Target, a cupin from Bacillota: MKITKIDLTRELPQETDFIFSEKPVQGARLGKSGNNLYICSPRRYKLYTDASDTVSFLEGSGHFKWARGEKDFTAGDTFLVQECGEYEINGACTFIVLRD

Starting nanobody, numbered sequentially along the chain: EVQLVESGGGLVQPGGSLTLSCAASGFTFSNRRVAWYRQAPGKKRELVAYIFGGGSTRYMKSVKGRFTISRDNAKNSVYLQMNSLRAEDTAVYYCAARPSMLESLYWGQGTLVTVSS

Predicted structure:
Amino acid sequence: MKITKIDLTRELPQETDFIFSEKPVQGARLGKSGNNLYICSPRRYKLYTDASDTVSFLEGSGHFKWARGEKDFTAGDTFLVQECGEYEINGACTFIVLRD
Amino acid sequence: EVQLVESGGGLVQPGGSLTLSCAASGFTFSNRRVAWYRQAPGKKRELVAYIFGGGSTRYMKSVKGRFTISRDNAKNSVYLQMNSLRAEDTAVYYCAARPSMLESLYWGQGTLVTVSS
Repeated sequence: MKITKIDLTRELPQETDFIFSEKPVQGARLGKSGNNLYICSPRRYKLYTDASDTVSFLEGSGHFKWARGEKDFTAGDTFLVQECGEYEINGACTFIVLRD
Repeated sequence: EVQLVESGGGLVQPGGSLTLSCAASGFTFSNRRVAWYRQAPGKKRELVAYIFGGGSTRYMKSVKGRFTISRDNAKNSVYLQMNSLRAEDTAVYYCAARPSMLESLYWGQGTLVTVSS
């Protein structure tokens, strides 16, 4: 798995475009719009990708953690997550996962 | 009993300015993300701007450079300074926030902004 900071090249869906689950998922609010995810996480959220994810942070700070490393993030950052695997997003944050 | 109350809307000519206010009761804004949305007749509600708990801001492309969002924690209030107003800015403007990360957005009643010659 490879996580690289990139520039955001598209407009993000707005929070009101997502349909949120009634119950917390991993202690977070999870919204879906097609394949895209909107996540409000108070501490830790695990994700699995089978291709690639574009992750854009709207709020908060913390770090990615995966089997081979860690990488810090803050609000306004965008990352490309490549190669199959599991990763964690640690810290209180709000982010969008784009999965075209 | 969370409430958000918008004010400051009105009629203004193109090129004019208005300041909108949003006052909260039932929770504090001081470390919360607060957003302004707007809804023009026949359109879906769209995000305009937001301010994060730490004071950083983000604007949608259509208003960047013309609108400024700000916060006054002592008054538990958020403001939207709107400059260089255009006819397409005509809408009902809504303040939105959540008391906690796990809650859905709470909305104010809206304040009407009309930009017309």

All structures and binding outcomes described here were computed, not measured.

Leucine in place of the binder's Phe52, with asparagine in place of Leu102, made predicted binding much weaker than in the starting design. Phe52, in CDR2, had rested against the target's Leu58, and Leu102, in CDR3, against the target's Ala28, Arg29 and Pro42. The variant had no reliable pose. Shrinking one nonpolar side chain and making another polar may have weakened both patches.

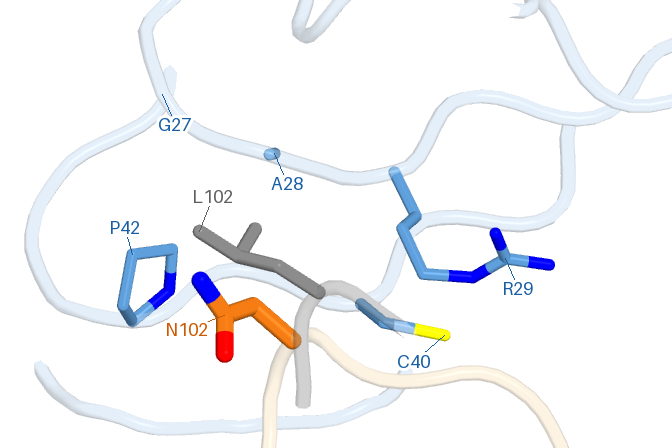
Asparagine in place of Leu102 near target Ala28, Arg29 and Pro42, with the old side chain gray, the new one orange and target residues blue. The close-ups each come from a single predicted structure, whose polar contacts are dashed; some don't hold up in repeat predictions, and the text doesn't count them.

Tyrosine in place of Phe52 and isoleucine in place of Met101, compared with the starting design, left a large predicted advantage to the start. Met101, in CDR3, had lain against target Cys40, Ser41 and Ala92. Both mutations were chemically modest, yet the variant could not be placed with confidence, so no new contacts were available to explain the loss.

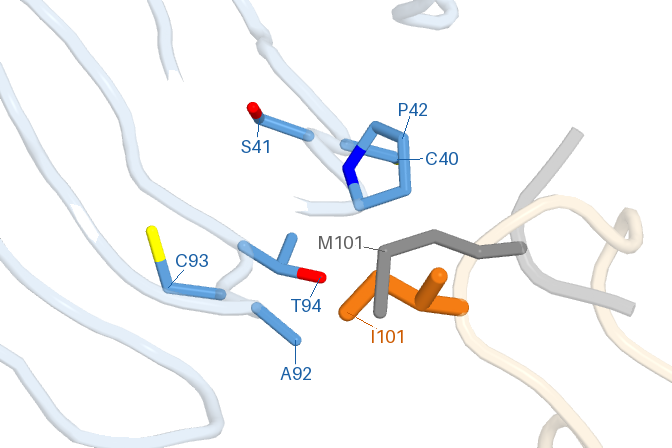
Isoleucine in place of Met101, with target Cys40, Ser41 and Ala92.

With phenylalanine in place of Arg98 and asparagine in place of Leu102, modelled binding was greatly reduced. Arg98, in CDR3, had formed a salt bridge with target Glu15, although it also lay near the like charge of target Arg29. No dependable pose emerged. Any relief of that repulsion was apparently outweighed by losing the salt bridge, the leucine packing or both.

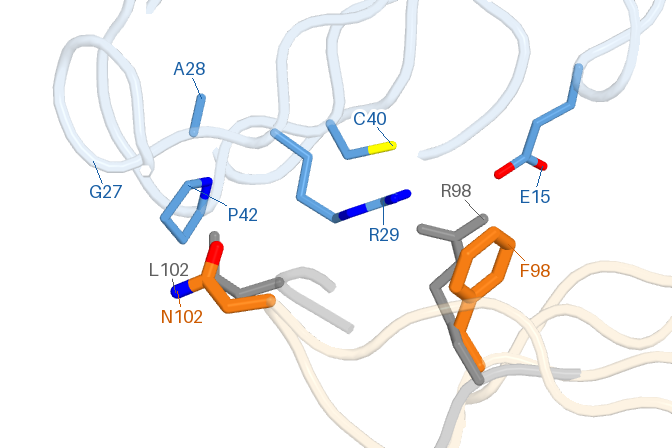
Phenylalanine in place of Arg98 and asparagine in place of Leu102, overlaid on the earlier pose with target Glu15, Arg29 and Pro42.

The variant with valine in place of Phe52 and glutamate in place of Met101 had far poorer predicted binding. Its position on the target was uncertain. Valine offered less reach toward target Leu58, and glutamate brought a charge to the largely nonpolar site by target Cys40 and Ala92; either could have been costly.

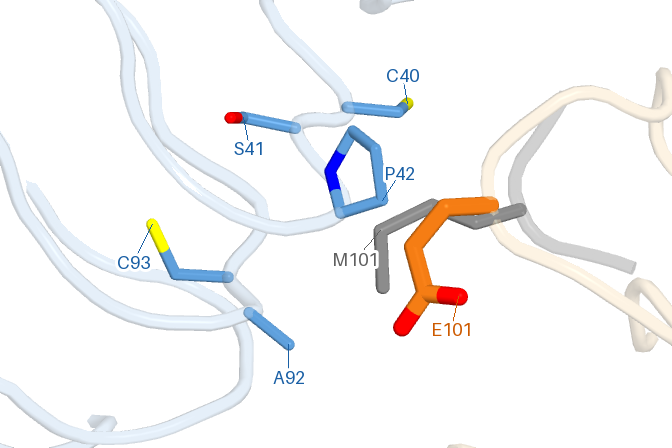
Glutamate in place of Met101, with target Cys40, Ser41 and Ala92.

The variant carrying leucine in place of Arg98 and isoleucine in place of Leu102 showed sharply reduced binding in the model. It lacked a credible pose. Isoleucine kept position 102 nonpolar, which made the missing charge partner for target Glu15 the likelier cause, though the mutations were not tested separately.

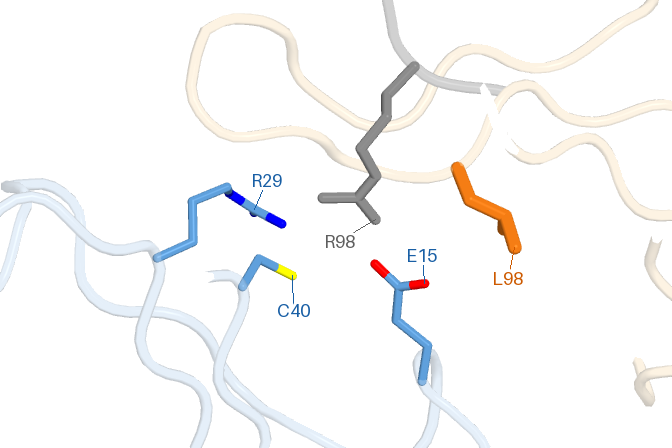
Leucine in place of Arg98, overlaid on the earlier pose with target Glu15, Arg29 and Cys40.

When valine was introduced in place of Arg33 and tyrosine in place of Phe52, the prediction was tighter binding. Arg33, in CDR1, had formed a salt bridge with target Glu15 and a hydrogen bond to target Tyr38, and had leaned on target Glu59. The smaller Val33 sat against target Leu58 and Glu59, with a backbone hydrogen bond to the latter. Tyr52 kept the contact with Leu58 and also reached target Gly76.

Elsewhere, the binder's Arg98 gained a salt bridge with Glu59 and a hydrogen bond to target Thr94, and its Met60 met target Glu11, while its Arg45 lost a backbone hydrogen bond to target Gln14. Removing one arginine may have let the other serve both glutamates. This variant became the best design so far, and both mutations were carried forward.

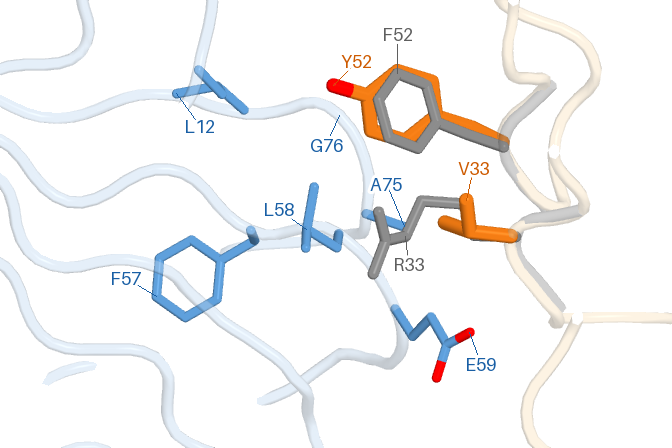
Valine in place of Arg33 and tyrosine in place of Phe52, with the old binder overlaid on the new pose near target Leu58, Glu59 and Gly76.

Methionine in place of Leu102, with aspartate in place of Glu103, made predicted binding stronger. In the preceding design, Leu102 touched target Ala28 and Pro42; the longer, more flexible methionine also reached target Arg29. Position 103 only grazed Arg29 with either acid, so the gain plausibly came from packing, although neither mutation was isolated. Both were retained in the best design so far.

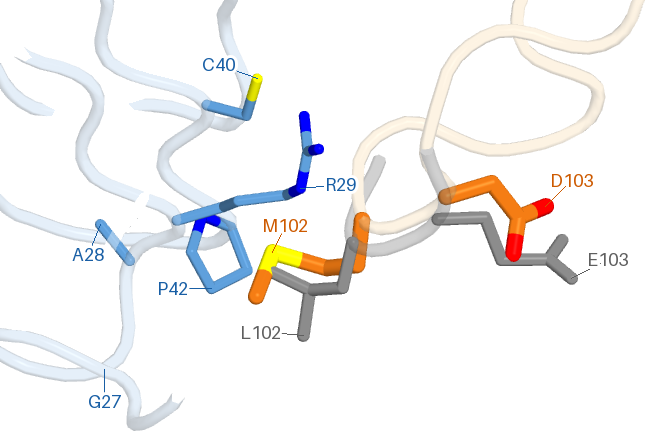
Methionine in place of Leu102 and aspartate in place of Glu103, with target Ala28, Arg29 and Pro42.

Asparagine in place of both Arg98 and Leu105, set against the best design so far, put the variant at a large predicted disadvantage. Arg98 had engaged target Glu15, Glu59 and Thr94, and Leu105, also in CDR3, had covered Glu15. No trustworthy pose remained, probably because short, neutral amides could replace neither the salt bridges nor the nonpolar cover.

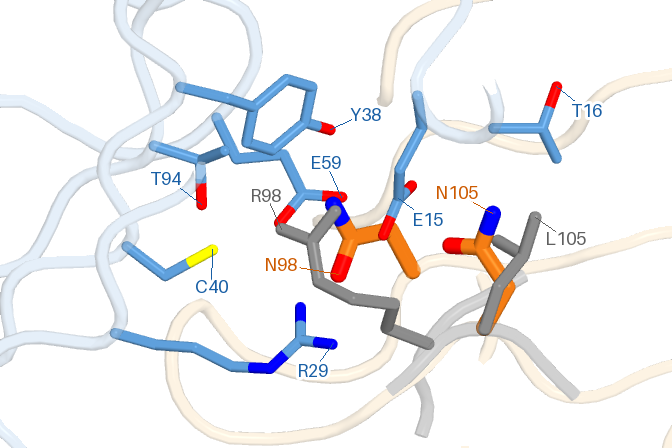
Asparagine in place of Arg98 and Leu105, overlaid on the earlier pose with target Glu15, Glu59 and Thr94.

With threonine in place of Tyr50 and aspartate in place of Tyr52, computed binding was greatly reduced. Tyr50, in CDR2, had only brushed target Leu12, and Thr50 made no lasting contact. Asp52 gave up the packing on target Leu58 and Gly76 and merely skimmed target Ala75. The binder's Val33 lost its hold on Leu58 and its hydrogen bond to target Glu59, and its Arg58 lost a hydrogen bond to the backbone of target Leu8. Removing the rings appeared to loosen this side of the interface, despite contacts gained by binder Lys44 and Met102 with target Asp17 and Pro24, respectively.

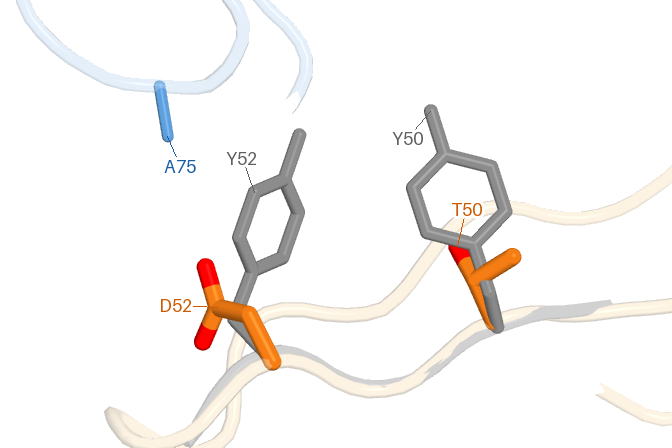
Aspartate in place of Tyr52 and threonine in place of Tyr50, with the old binder overlaid on the new pose near target Ala75.

The variant with isoleucine in place of Met101 and phenylalanine in place of Leu105 had poorer predicted binding. Ile101 kept methionine's contacts with target Ala92 and Cys93 but not Cys40. Phe105 stayed against target Glu15 and added a backbone hydrogen bond to it. Although binder Tyr50, Arg98 and Ser104 also gained contacts, framework residues Leu47 and Met60 parted from target Gln14 and Glu11, respectively, which may have cost more.

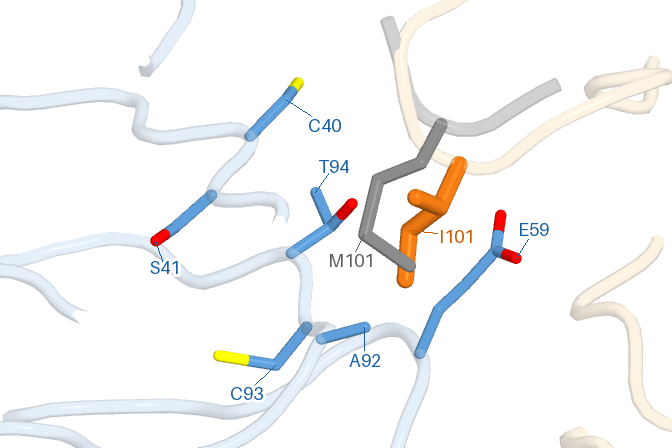
Isoleucine in place of Met101, with target Cys40, Ala92 and Cys93.

The variant carrying phenylalanine in place of Arg32 and isoleucine in place of Met101 showed reduced binding in the model. Arg32, in CDR1, had formed a salt bridge with target Glu59, whereas Phe32 found no consistent partner. The binder adopted a different pose, with Ile101 against target Ser21, Leu30, Gly31 and Lys32, suggesting that the salt bridge had helped to orient it.

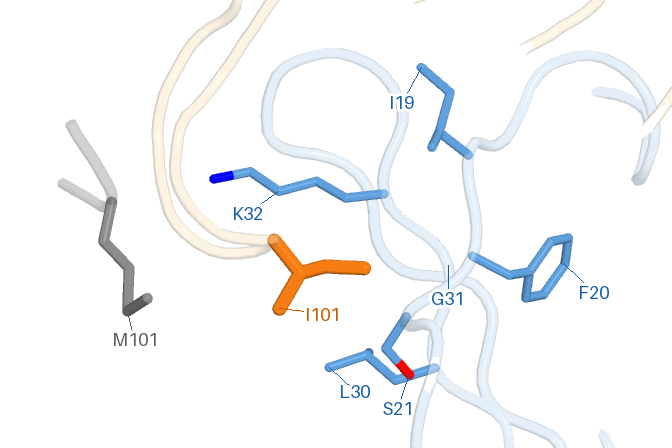
Isoleucine in place of Met101, with the old binder overlaid on the new pose near target Ser21, Leu30, Gly31 and Lys32.

When valine was introduced in place of Arg98 and isoleucine in place of Leu105, the prediction was much looser binding. The pose changed, and both positions left target Glu15: Val98 scarcely reached target Ile19, and Ile105 just grazed target Gly34. This was consistent with the arginine's salt bridges anchoring CDR3.

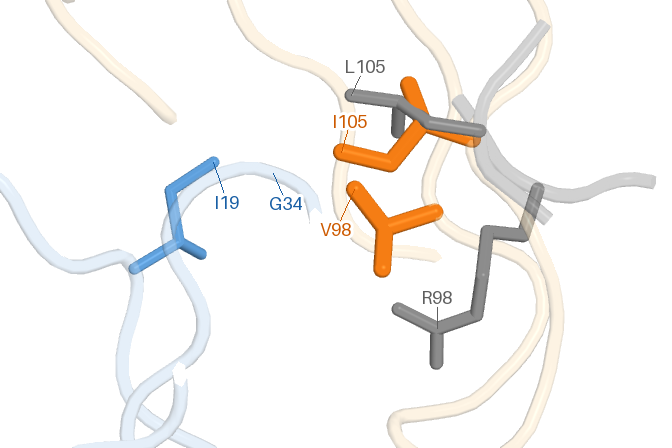
Valine in place of Arg98 and isoleucine in place of Leu105, with the old binder overlaid on the new pose near target Ile19 and Gly34.

Aspartate in place of Ser100, with leucine in place of Met102, made predicted binding much weaker. Ser100, in CDR3, had no persistent target contact, while Met102 had covered target Ala28, Arg29 and Pro42. The variant gave no reliable pose. Because leucine at 102 had supported a pose earlier, the added charge may have disturbed the loop, but the contacts did not establish this.

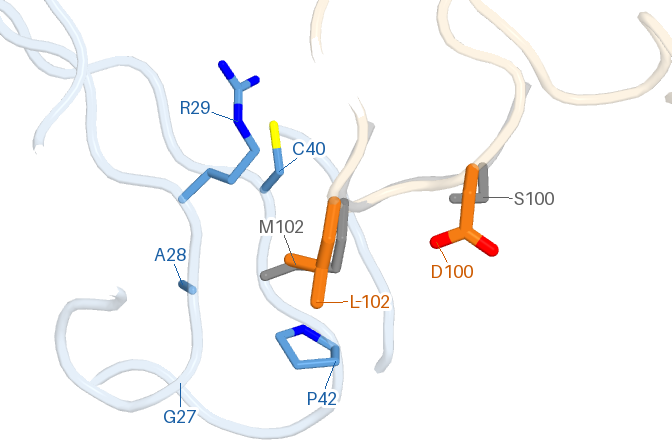
Leucine in place of Met102 and aspartate in place of Ser100, with target Ala28, Arg29 and Pro42.

Asparagine in place of Tyr52 and tyrosine in place of Ser104, compared with the best design so far, left that design far ahead in predicted binding. The variant could not be placed with confidence. It lacked the ring that had covered target Leu58 and Gly76, and added bulk in CDR3 where serine had lightly touched target Arg29. Either mutation could have spoiled the fit.

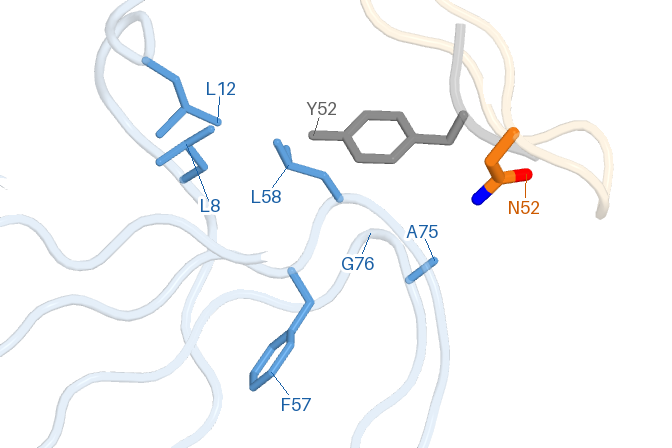
Asparagine in place of Tyr52, with target Leu58, Ala75 and Gly76.

With methionine in place of Tyr52 and lysine in place of Leu105, modelled binding was greatly reduced. Lysine might in principle have paired with target Glu15, against which leucine had rested, but no dependable pose supported this. A flexible methionine may also have been a poor substitute for a flat ring beside target Leu58 and Gly76.

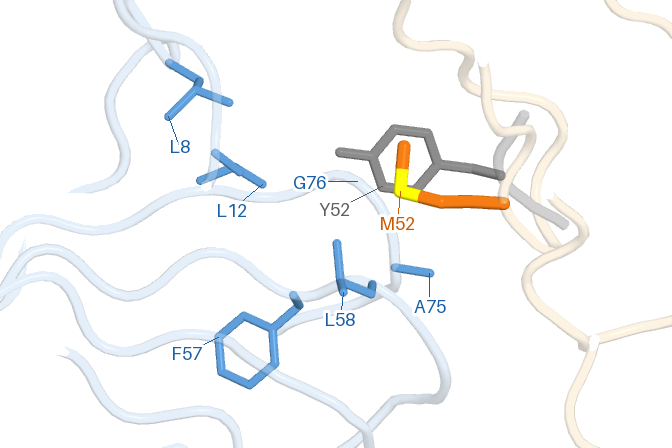
Methionine in place of Tyr52, with target Leu58, Ala75 and Gly76.

The variant with methionine in place of Tyr50 and valine in place of Met101 had far poorer predicted binding. Its pose was unresolved. Valine may have been too short to span target Cys40, Ala92 and Cys93 as Met101 had. Tyr50 had hardly touched target Leu12, though it could have supported neighbouring binder residues.

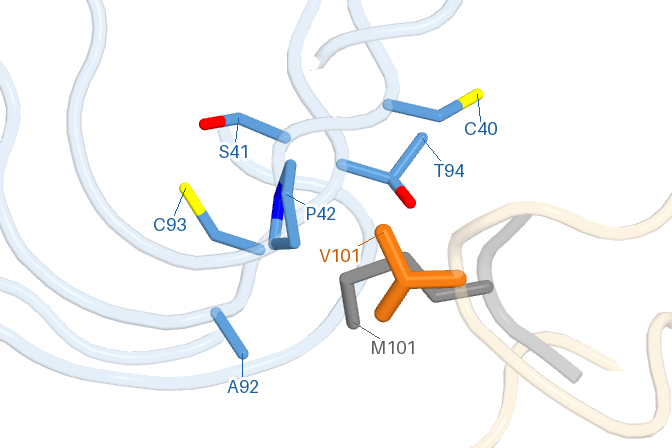
Valine in place of Met101, with target Cys40, Ala92 and Cys93.

The variant carrying phenylalanine in place of Met101 and glutamine in place of Met102 showed sharply reduced computed binding. Phe101 kept target Ala92 and Cys93 but exchanged Cys40 for target Glu59 and Gly60. Gln102 retained target Pro42 and hydrogen-bonded to the backbone of target Gly27, giving up the packing on Ala28 and Arg29. The binder's Arg98 now touched Cys40 but lost its bonds to target Glu59 and Thr94, possibly displaced by the bulky ring.

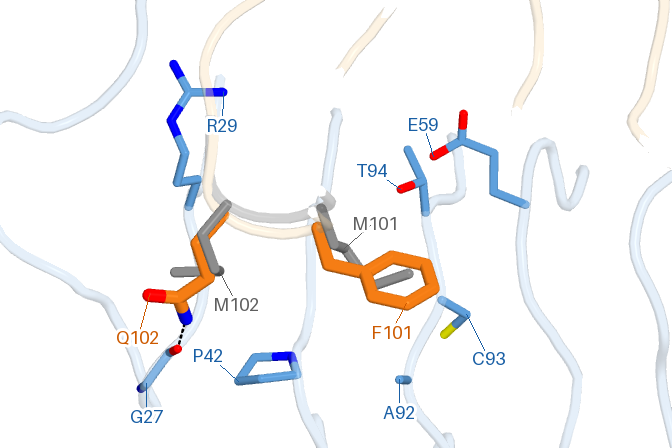
Phenylalanine in place of Met101 and glutamine in place of Met102, with target Gly27, Pro42, Glu59 and Cys93.

When alanine was introduced in place of Thr57 and isoleucine in place of Met101, the prediction was tighter binding. Position 57, in CDR2, had no lasting target contact before or after. Ile101 held target Cys40 and Cys93 and traded Ala92 for Pro42. The binder's Arg98 gained packing against Cys40, and its Asp103 a backbone hydrogen bond to target Arg29. Isoleucine may have seated CDR3 more closely here, but it had also appeared in variants that fared worse, so any benefit seemed to depend on context, and an indirect effect of Ala57 remained possible. Both mutations entered the best design so far.

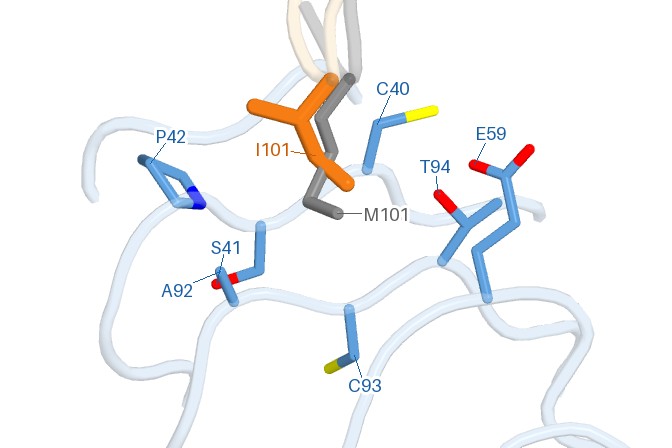
Isoleucine in place of Met101, with target Cys40, Pro42 and Cys93.

Isoleucine in place of Tyr52, with lysine in place of Arg98, made predicted binding weaker. Ile52 kept target Leu58 but lost Gly76. Arg98 had formed salt bridges with target Glu15 and Glu59 and hydrogen bonds to target Tyr38 and Thr94; Lys98 only rested on Glu15, near the like charge of target Arg29. Binder Gly53 gained a backbone hydrogen bond with Leu58, but framework residues Tyr37, Arg45 and Leu47 lost interactions with target Gln14. Positive charge alone apparently could not replace arginine's broad, hydrogen-bonding guanidinium group.

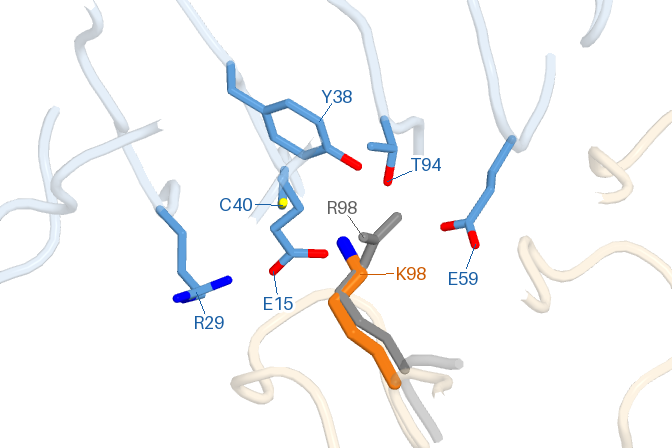
Lysine in place of Arg98, with target Glu15, Arg29, Tyr38, Glu59 and Thr94.

The best design overall carried valine in place of Arg33, tyrosine in place of Phe52, alanine in place of Thr57, isoleucine in place of Met101, methionine in place of Leu102 and aspartate in place of Glu103. It was predicted to bind far better than the start, with a confidently modelled interface.

Final nanobody: EVQLVESGGGLVQPGGSLTLSCAASGFTFSNRVVAWYRQAPGKKRELVAYIYGGGSARYMKSVKGRFTISRDNAKNSVYLQMNSLRAEDTAVYYCAARPSIMDSLYWGQGTLVTVSS

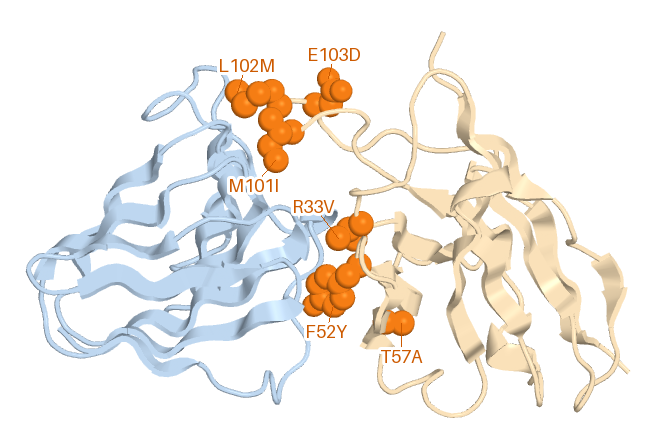
The whole final complex, with the target pale blue, the binder pale orange and side chains that differ from the start as orange spheres.

Taken together, the predictions favored a binder with arginine at 98, linking target Glu15, Glu59, Tyr38 and Thr94, and arginine at 32 as a further partner for Glu59. Around these they favored close packing: a small nonpolar valine at 33 and an aromatic tyrosine at 52 against target Leu58, isoleucine or methionine at 101 by target Cys40 and Cys93, methionine at 102 across target Ala28, Arg29 and Pro42, and leucine at 105 over Glu15. Framework residues Tyr37, Lys44, Arg45, Leu47 and Trp107 held the target stretch from Gln14 to Asp17. Because mutations came in pairs, each single-position preference remained an inference. The predictions argued against replacing Arg98, even with lysine, removing the ring at 52, placing polar or charged side chains at 101, 102 or 105, and adding aromatic bulk to CDR3.